The binder covers one face of a β-sheet, and the loops beside it, in a DUF1292 domain-containing protein from the Terrabacteria group. This surface mixes aliphatic and aromatic side chains with many acidic ones. The binder is a 90-residue miniprotein that meets it with several strands, a helix and loops.

Target sequence: MKKPILTPEDELPELEHKEGCQVIEIDFRDEANEFLIITFVTIFVTLEKSGGDGYNTPNDIRLKKDIHEIEYHCFDFDGNRVIDEGGVIYKELEKIIKWEYEN

Starting binder sequence: QRVGGFRLTSQKLRKLSPGSSNAYLVAQFLPDEPTDDPDVLTRRKAVAVYSVRTRKLTVEVKLDGVEREFVRTTDDPEATVRAVLREVAQ

Predicted complex (target, then binder):
Amino acid sequence: MKKPILTPEDELPELEHKEGCQVIEIDFRDEANEFLIITFVTIFVTLEKSGGDGYNTPNDIRLKKDIHEIEYHCFDFDGNRVIDEGGVIYKELEKIIKWEYEN
Amino acid sequence: QRVGGFRLTSQKLRKLSPGSSNAYLVAQFLPDEPTDDPDVLTRRKAVAVYSVRTRKLTVEVKLDGVEREFVRTTDDPEATVRAVLREVAQ
Repeated sequence: MKKPILTPEDELPELEHKEGCQVIEIDFRDEANEFLIITFVTIFVTLEKSGGDGYNTPNDIRLKKDIHEIEYHCFDFDGNRVIDEGGVIYKELEKIIKWEYEN
Repeated sequence: QRVGGFRLTSQKLRKLSPGSSNAYLVAQFLPDEPTDDPDVLTRRKAVAVYSVRTRKLTVEVKLDGVEREFVRTTDDPEATVRAVLREVAQ
């Protein structure tokens, strides 16, 4: 398999602005390797009181987002399940999802 | 929308190229009862992927920490998914 390059099928979902656990669905496609990935992300959202990032006021309330689980299902373009040997797809998937949702 | 303790939360058609018969119907099911308990949300869900071209339906169900996979060839993927979820609920 060539190095995965995952393209989202849709605009990435926005999280609901509420405390608690949420599940979002993000589908990806890799055109070169010819597979579809259906991904379910379970995310914790909590309210955190913070002193900011050094550029804001000292007393700030922020949403903390923590990835609890990334579940994924890979299918080739013929509809056969693809096995992610060595976690190569997962590593790229996790990187993208943490970049977009975790703080 | 509801069957076997699951509710349909997402259903999407994914075309692999414009004008192609090579497409997938993807459906996601979460627990019927509202919850924000991550243990329930990660252990109780179902996914169905249907290839329009091959008429192959794959349903994976997680229930109480047990995963089961069902593969069917069908002309009616919605009815088939519902039958699978009812059977698993028994």

None of these binders has been made or assayed, and all structures and outcomes are computed. Each step alters the running best, initially the starting design, and a change is carried forward only where stated.

## Step 1: T42A

Binder T42, in the first helix, rests against the target's T42 and E69. Once T42A is made, the predicted interaction with the target is undermined. Alanine only grazes target H68 and E69, so it is probably too small to fill the space that threonine occupies.

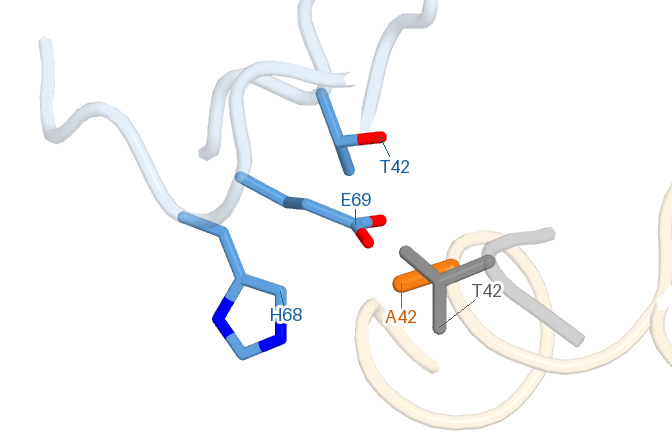
T42A beside target T42, H68 and E69, with the old side chain gray, the new one orange and target residues blue. Dashes in these pictures mark polar contacts in a single prediction; the text counts only contacts that most of the models share.

## Step 2: L16Y

The binder's loop residue L16 lies against target F77 and makes a backbone hydrogen bond to R29. After L16Y, the binder is expected to bind much as before. Tyrosine keeps the F77 contact but not the hydrogen bond, and its ring apparently offers no net advantage. Leucine stays.

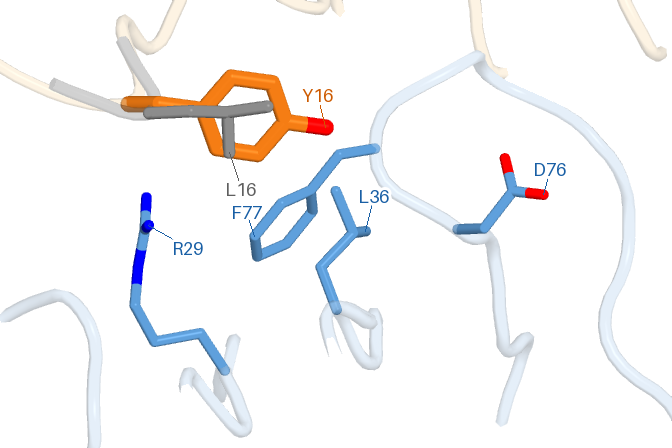
L16Y with target R29, L36, D76 and F77.

## Step 3: L41F

L41, in the binder's first helix, touches target C21 and V23. Under L41F, the modelled interface becomes weaker. Phenylalanine reaches the same partners, while contacts with target F75, F77 and N80 are lost elsewhere, suggesting that its bulk disturbs how the binder sits.

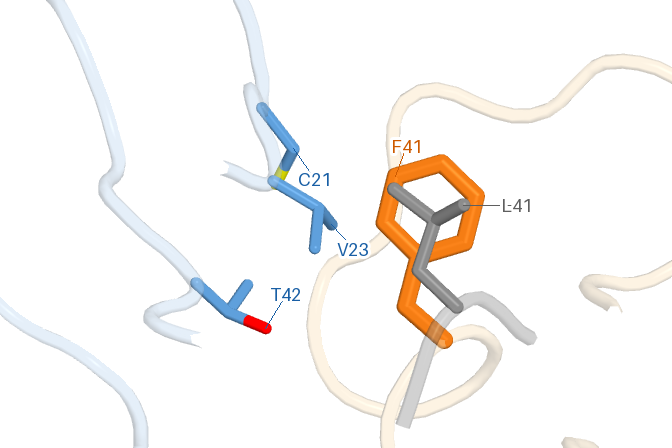
L41F with target C21, V23 and T42.

## Step 4: Y24T

Y24, on the binder's second strand, lies against target L36, F77 and G79 and hydrogen-bonds to the backbone of D76 and G79. If Y24T is introduced, binding is predicted to improve, and the change is carried forward.

Threonine has no steady target contact here, but the binder shifts: its R14 gains a salt bridge to target E25 and contact with I38, and its S17 meets F77, while some other contacts lapse. Removing the large ring may allow a better overall fit.

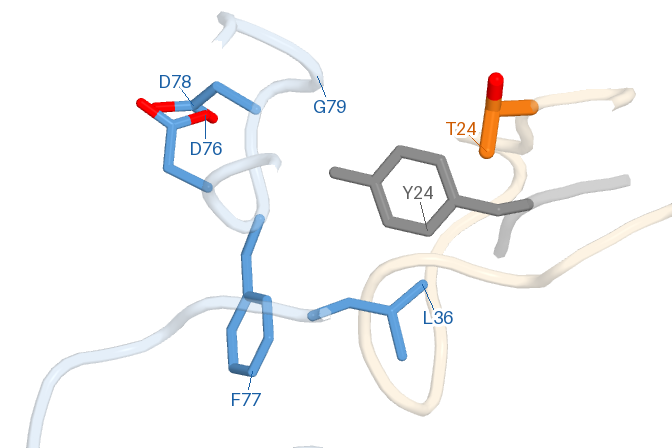
Y24T with target L36 and D76 through G79.

## Step 5: E60R

E60, on the binder's fourth strand, forms a salt bridge with target R81. The computed effect of E60R on binding is strongly detrimental. Arginine puts a positive charge next to R81, and exchanging attraction for repulsion, with no compensating contact at this position, probably accounts for the loss.

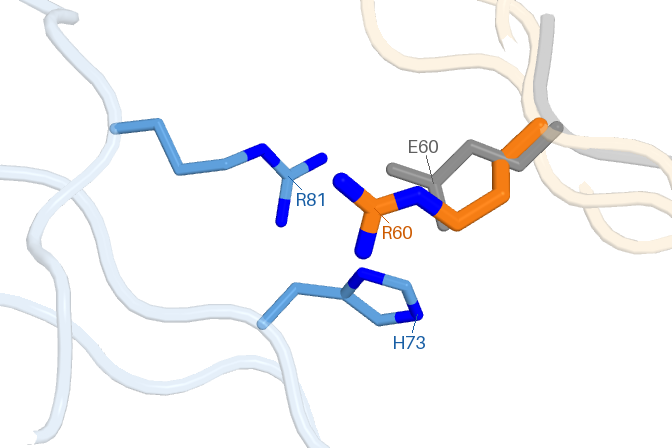
E60R with target H73 and R81.

## Step 6: Q28I

Q28, on the binder's second strand, leans on target F40. Relative to the running best, Q28I greatly reduces predicted binding. Isoleucine touches F40 and E25, but the binder moves and its R14 loses hold of target E25, L36 and I38. A branched, nonpolar side chain may be ill suited to a site bordered by acids.

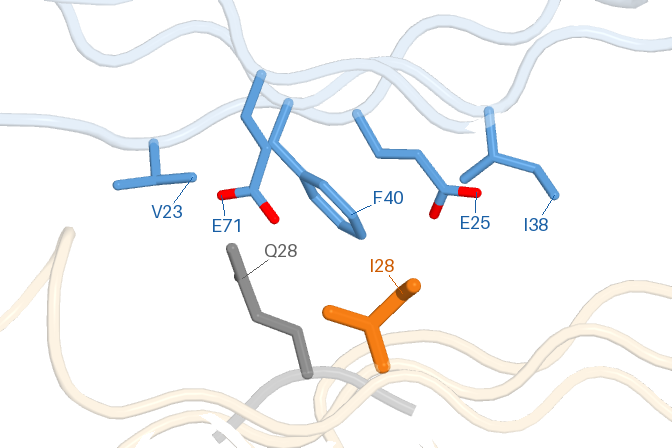
Q28I with target E25, I38, F40 and nearby residues.

## Step 7: L30M

Further along that strand, binder L30 contacts target V23. Once L30M is made, the modelled interaction is severely undermined. Methionine reaches F40 as well as V23, yet the binder is displaced and its S10 and R14 lose their bonds to target E25. The rearrangement may cost more than the added contact returns.

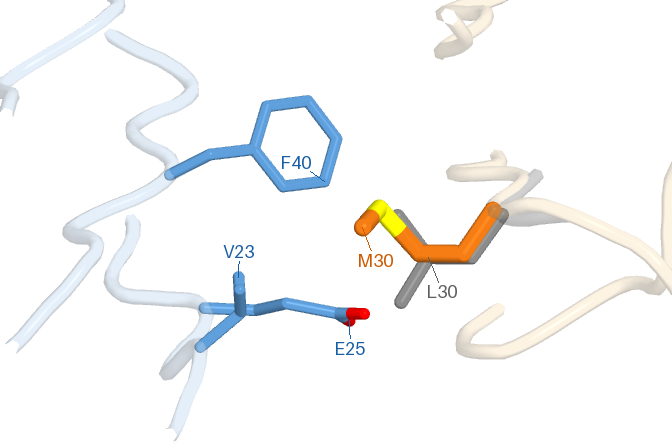
L30M with target V23, E25 and F40, the old binder superposed on the new pose.

## Step 8: R14Q

R14, on the binder's first strand, forms salt bridges with target E25 and D27 and lies along L36 and I38. After R14Q, the binder is expected to bind far more loosely. Glutamine manages only a hydrogen bond to D27, which suggests that both the charge and the reach of arginine matter.

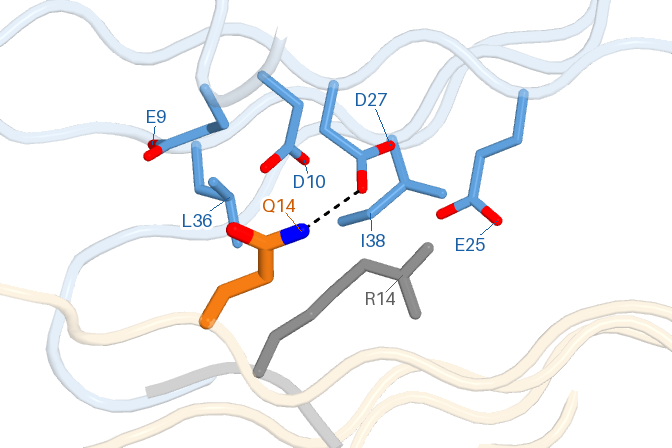
R14Q with target E9, D10, E25, D27, L36 and I38.

## Step 9: T42Y

Binder T42 now sits against target T42, H68 and E69. Under T42Y, the predicted interface becomes much weaker. The binder cannot be placed reliably, so its new contacts are unknown. Together with the alanine result, this hints that the helix needs a side chain near threonine's size here.

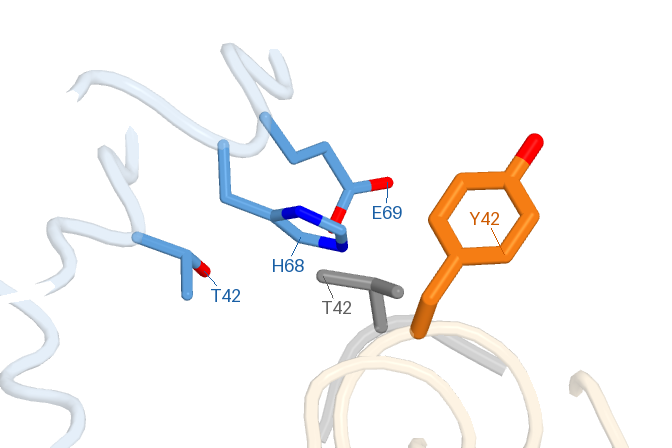
T42Y with target T42, H68 and E69.

## Step 10: K62D

K62, on the binder's fourth strand, pairs with target E69. If K62D is introduced, binding is predicted to weaken sharply. Aspartate finds no stable partner. The likely cause is the lost salt bridge, compounded by a negative charge facing an acidic patch.

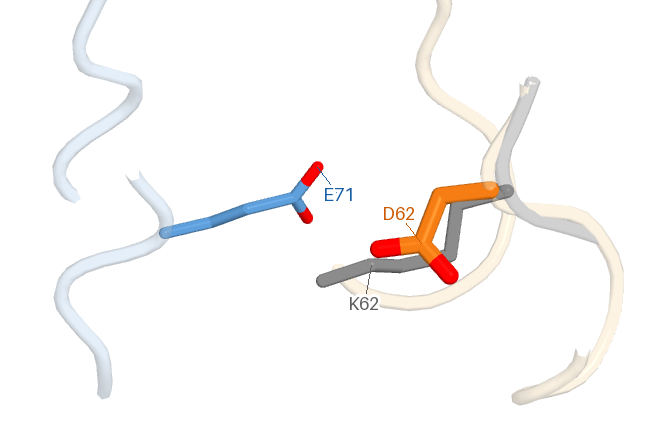
K62D with target E71, the old binder superposed on the new pose.

## Step 11: K45R

K45, on the binder's third strand, forms salt bridges with target E69 and E71. The predicted effect of K45R is favorable, and it joins Y24T in the running best. In a shifted pose, arginine keeps both bridges, lies against target F40 and hydrogen-bonds to target T42. Its broad guanidinium group seems to serve more partners than lysine's amine can.

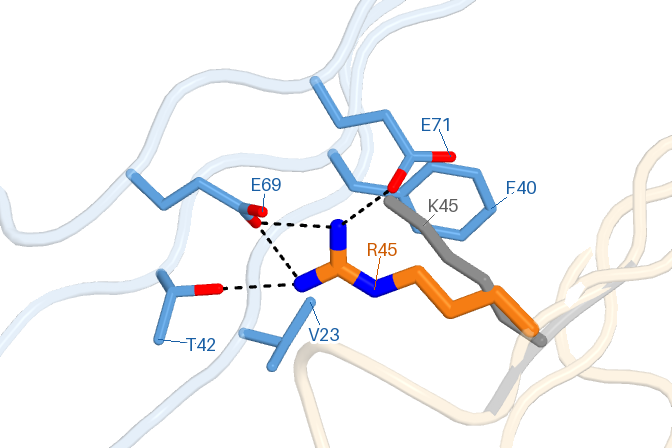
K45R with target F40, T42, E69 and E71, the old binder superposed on the new pose.

## Step 12: S51Q

S51, also on the third strand, touches target D78. Relative to the running best, S51Q does essentially nothing to computed binding. Glutamine instead contacts G79 and bonds to its backbone, while the binder shifts and its first strand trades partners. Gains and losses appear to cancel, and serine stays.

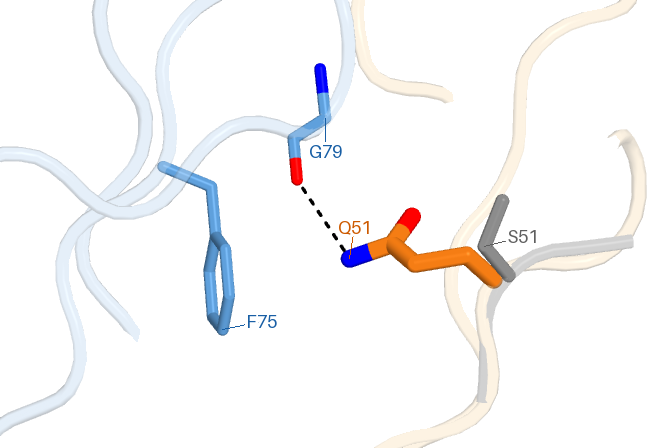
S51Q with target F75 and G79, the old binder superposed on the new pose.

## Step 13: L16Y+R45K

Binder L16 touches target F77, while binder R45 engages target F40, T42, E69 and E71. Once L16Y+R45K is made, the predicted interaction is greatly undermined. Tyrosine adds contacts with target R29, L36 and G79, whereas lysine keeps the salt bridges but gives up F40 and T42. The earlier single changes point toward the loss of arginine, although this pair does not separate the two effects.

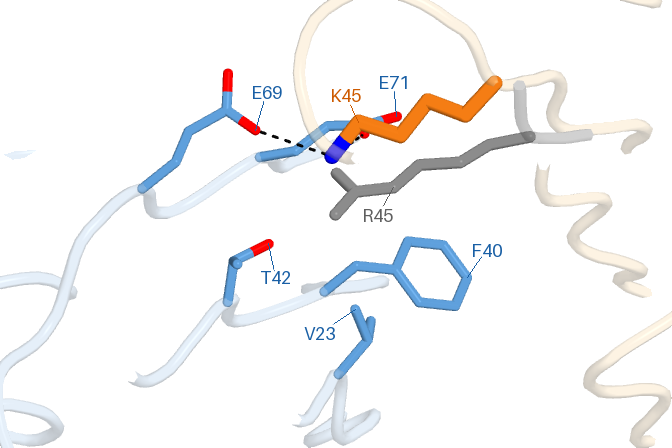
R45K with target V23, F40, T42, E69 and E71.

## Step 14: K15L

K15, on the binder's first strand, makes a backbone hydrogen bond to target R29. After K15L, the binder is expected to bind more loosely. That bond survives, so the contacts do not explain the result. Lysine may contribute longer-range attraction to the acidic target.

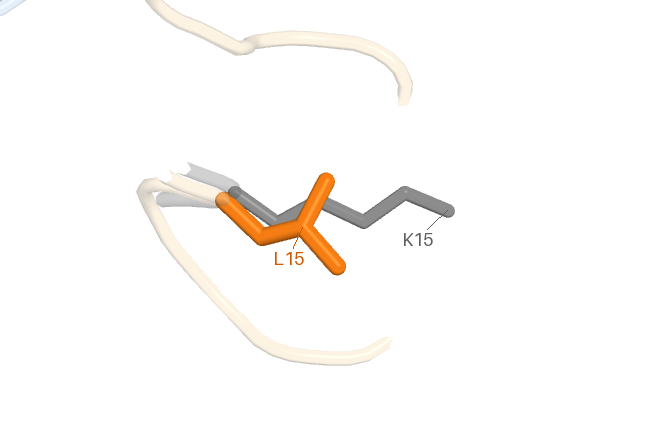
K15L, with no target residue near enough to be drawn.

## Step 15: R45Y

Binder R45 bridges to target E69 and E71 while also contacting F40 and T42. Under R45Y, the modelled interface becomes far weaker. Tyrosine lies against target F40, E71 and H73 and hydrogen-bonds to the latter two, but forms no salt bridge. Neutral contacts apparently cannot replace a positive charge here.

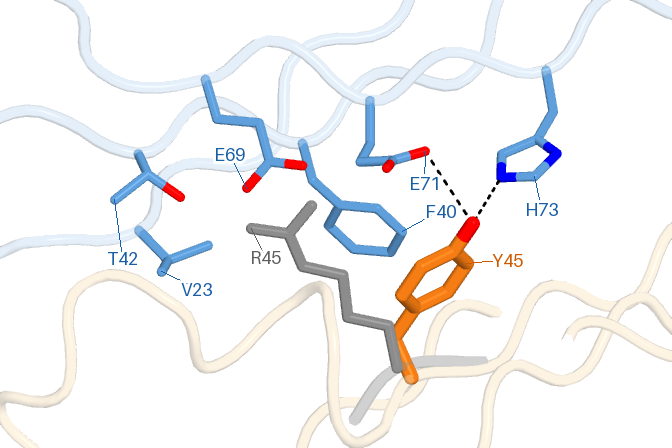
R45Y with target F40, T42, E69, E71 and H73.

## Step 16: N22D

N22, in a binder loop, only brushes target F77 and D78. If N22D is introduced, binding is predicted to weaken. Aspartate makes no lasting contact. Since it is almost the same shape as asparagine, repulsion from D78 is a plausible cause.

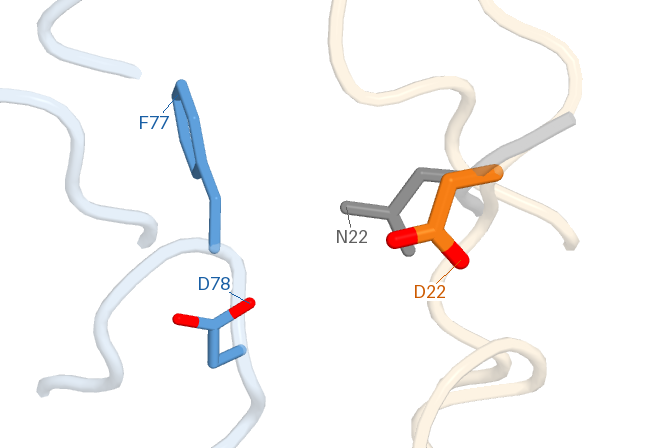
N22D with target F77 and D78.

## Step 17: Q28R+E60R

Binder Q28 rests on target E25, I38 and F40, and binder E60 touches H73 and pairs with R81. The computed effect of Q28R+E60R is favorable, and both changes are carried forward.

R28 keeps glutamine's contacts and adds a salt bridge to target D27 and hydrogen bonds to the backbone of I26 and T39. R60 still faces the positive R81, as in step 5, but now bonds to target H73 and lies against H73 and F75. R28 may outweigh a penalty at position 60, or R60 may fit better in this setting. Without Q28R alone, the credit cannot be assigned.

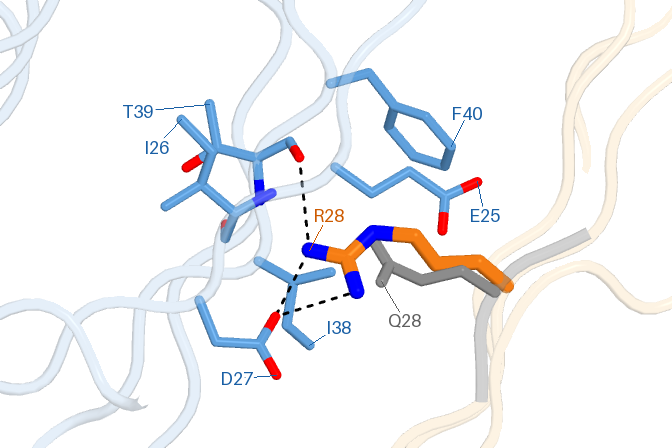
Q28R with target E25, I26, D27, I38, T39 and F40.

## Step 18: T9H+K62E

T9, on the binder's first strand, hydrogen-bonds to target E25, and binder K62 now pairs with E71. Relative to the running best, T9H+K62E greatly reduces predicted binding. Histidine only skims target V23 and E25, and glutamate brings a like charge close to E71. The charge reversal echoes K62D, but either change could contribute.

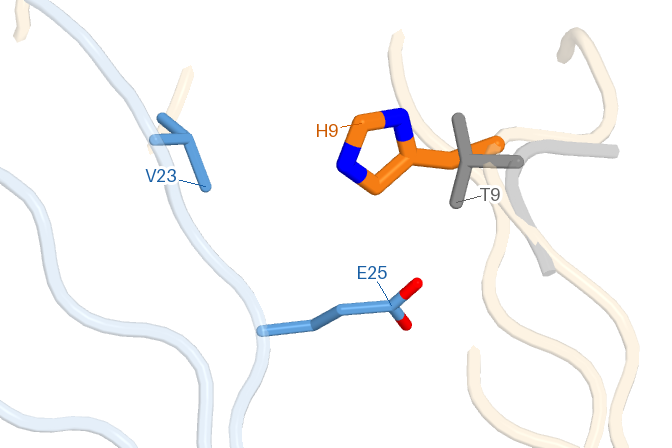
T9H with target V23 and E25.

## Step 19: R28E

Binder R28 spans target E25, I38 and F40, bonds to the target backbone and pairs with D27. Once R28E is made, the modelled interaction is severely undermined. Glutamate retains only a glancing contact with F40, and binder T9 and S10 lose their bonds to E25. Repulsion from target E25 and D27 is the likely reason.

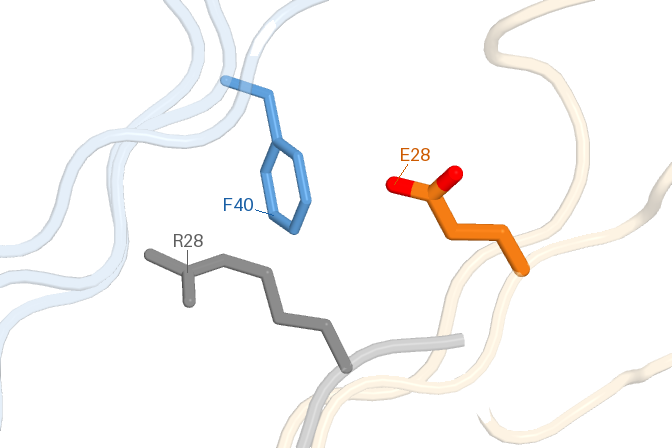
R28E with target F40, the old binder superposed on the new pose.

## The final design and the target's preferences

The best design overall comes from step 17 and carries Y24T+Q28R+K45R+E60R. It is predicted to bind far better than the starting design, and its interface is modelled with confidence.

Final binder sequence: QRVGGFRLTSQKLRKLSPGSSNATLVARFLPDEPTDDPDVLTRRRAVAVYSVRTRKLTVRVKLDGVEREFVRTTDDPEATVRAVLREVAQ

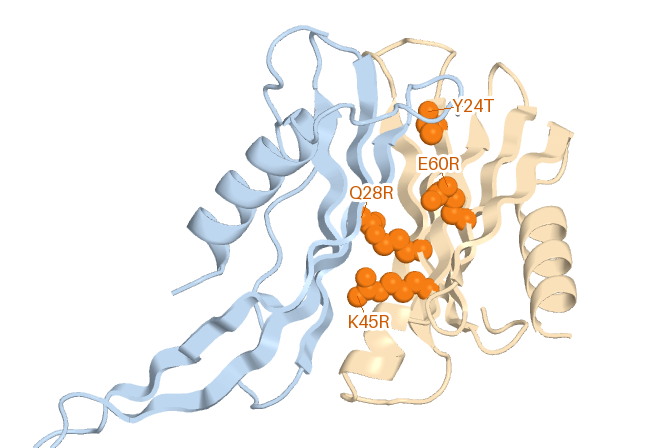
The final complex, with the target pale blue, the binder pale orange and side chains that differ from the start as orange spheres.

The predictions favor long, positively charged side chains facing the target's acids. Binder R14 pairs with target D10 and D27, R28 with D27, R45 with E69 and E71, and K62 with E71. These arginines also lie against the target's hydrophobic L36, I38 or F40, which may be why arginine outperforms lysine at position 45. Positive charge does not suit every site: R60, beside target R81, appears in an improved design only together with R28.

Elsewhere the predictions favor modest size: threonine at binder positions 24 and 42, and leucine at 30 and 41. Binder V26, V47, V49 and T58 cover target I38, F40, H73 and F75 in the model, though no step varies them. The predictions argue against acidic residues at binder positions 22, 28 and 62, isoleucine at 28, loss of positive charge at 14, 15 or 45, methionine at 30, aromatic rings at 41 or 42, and trimming position 42 to alanine.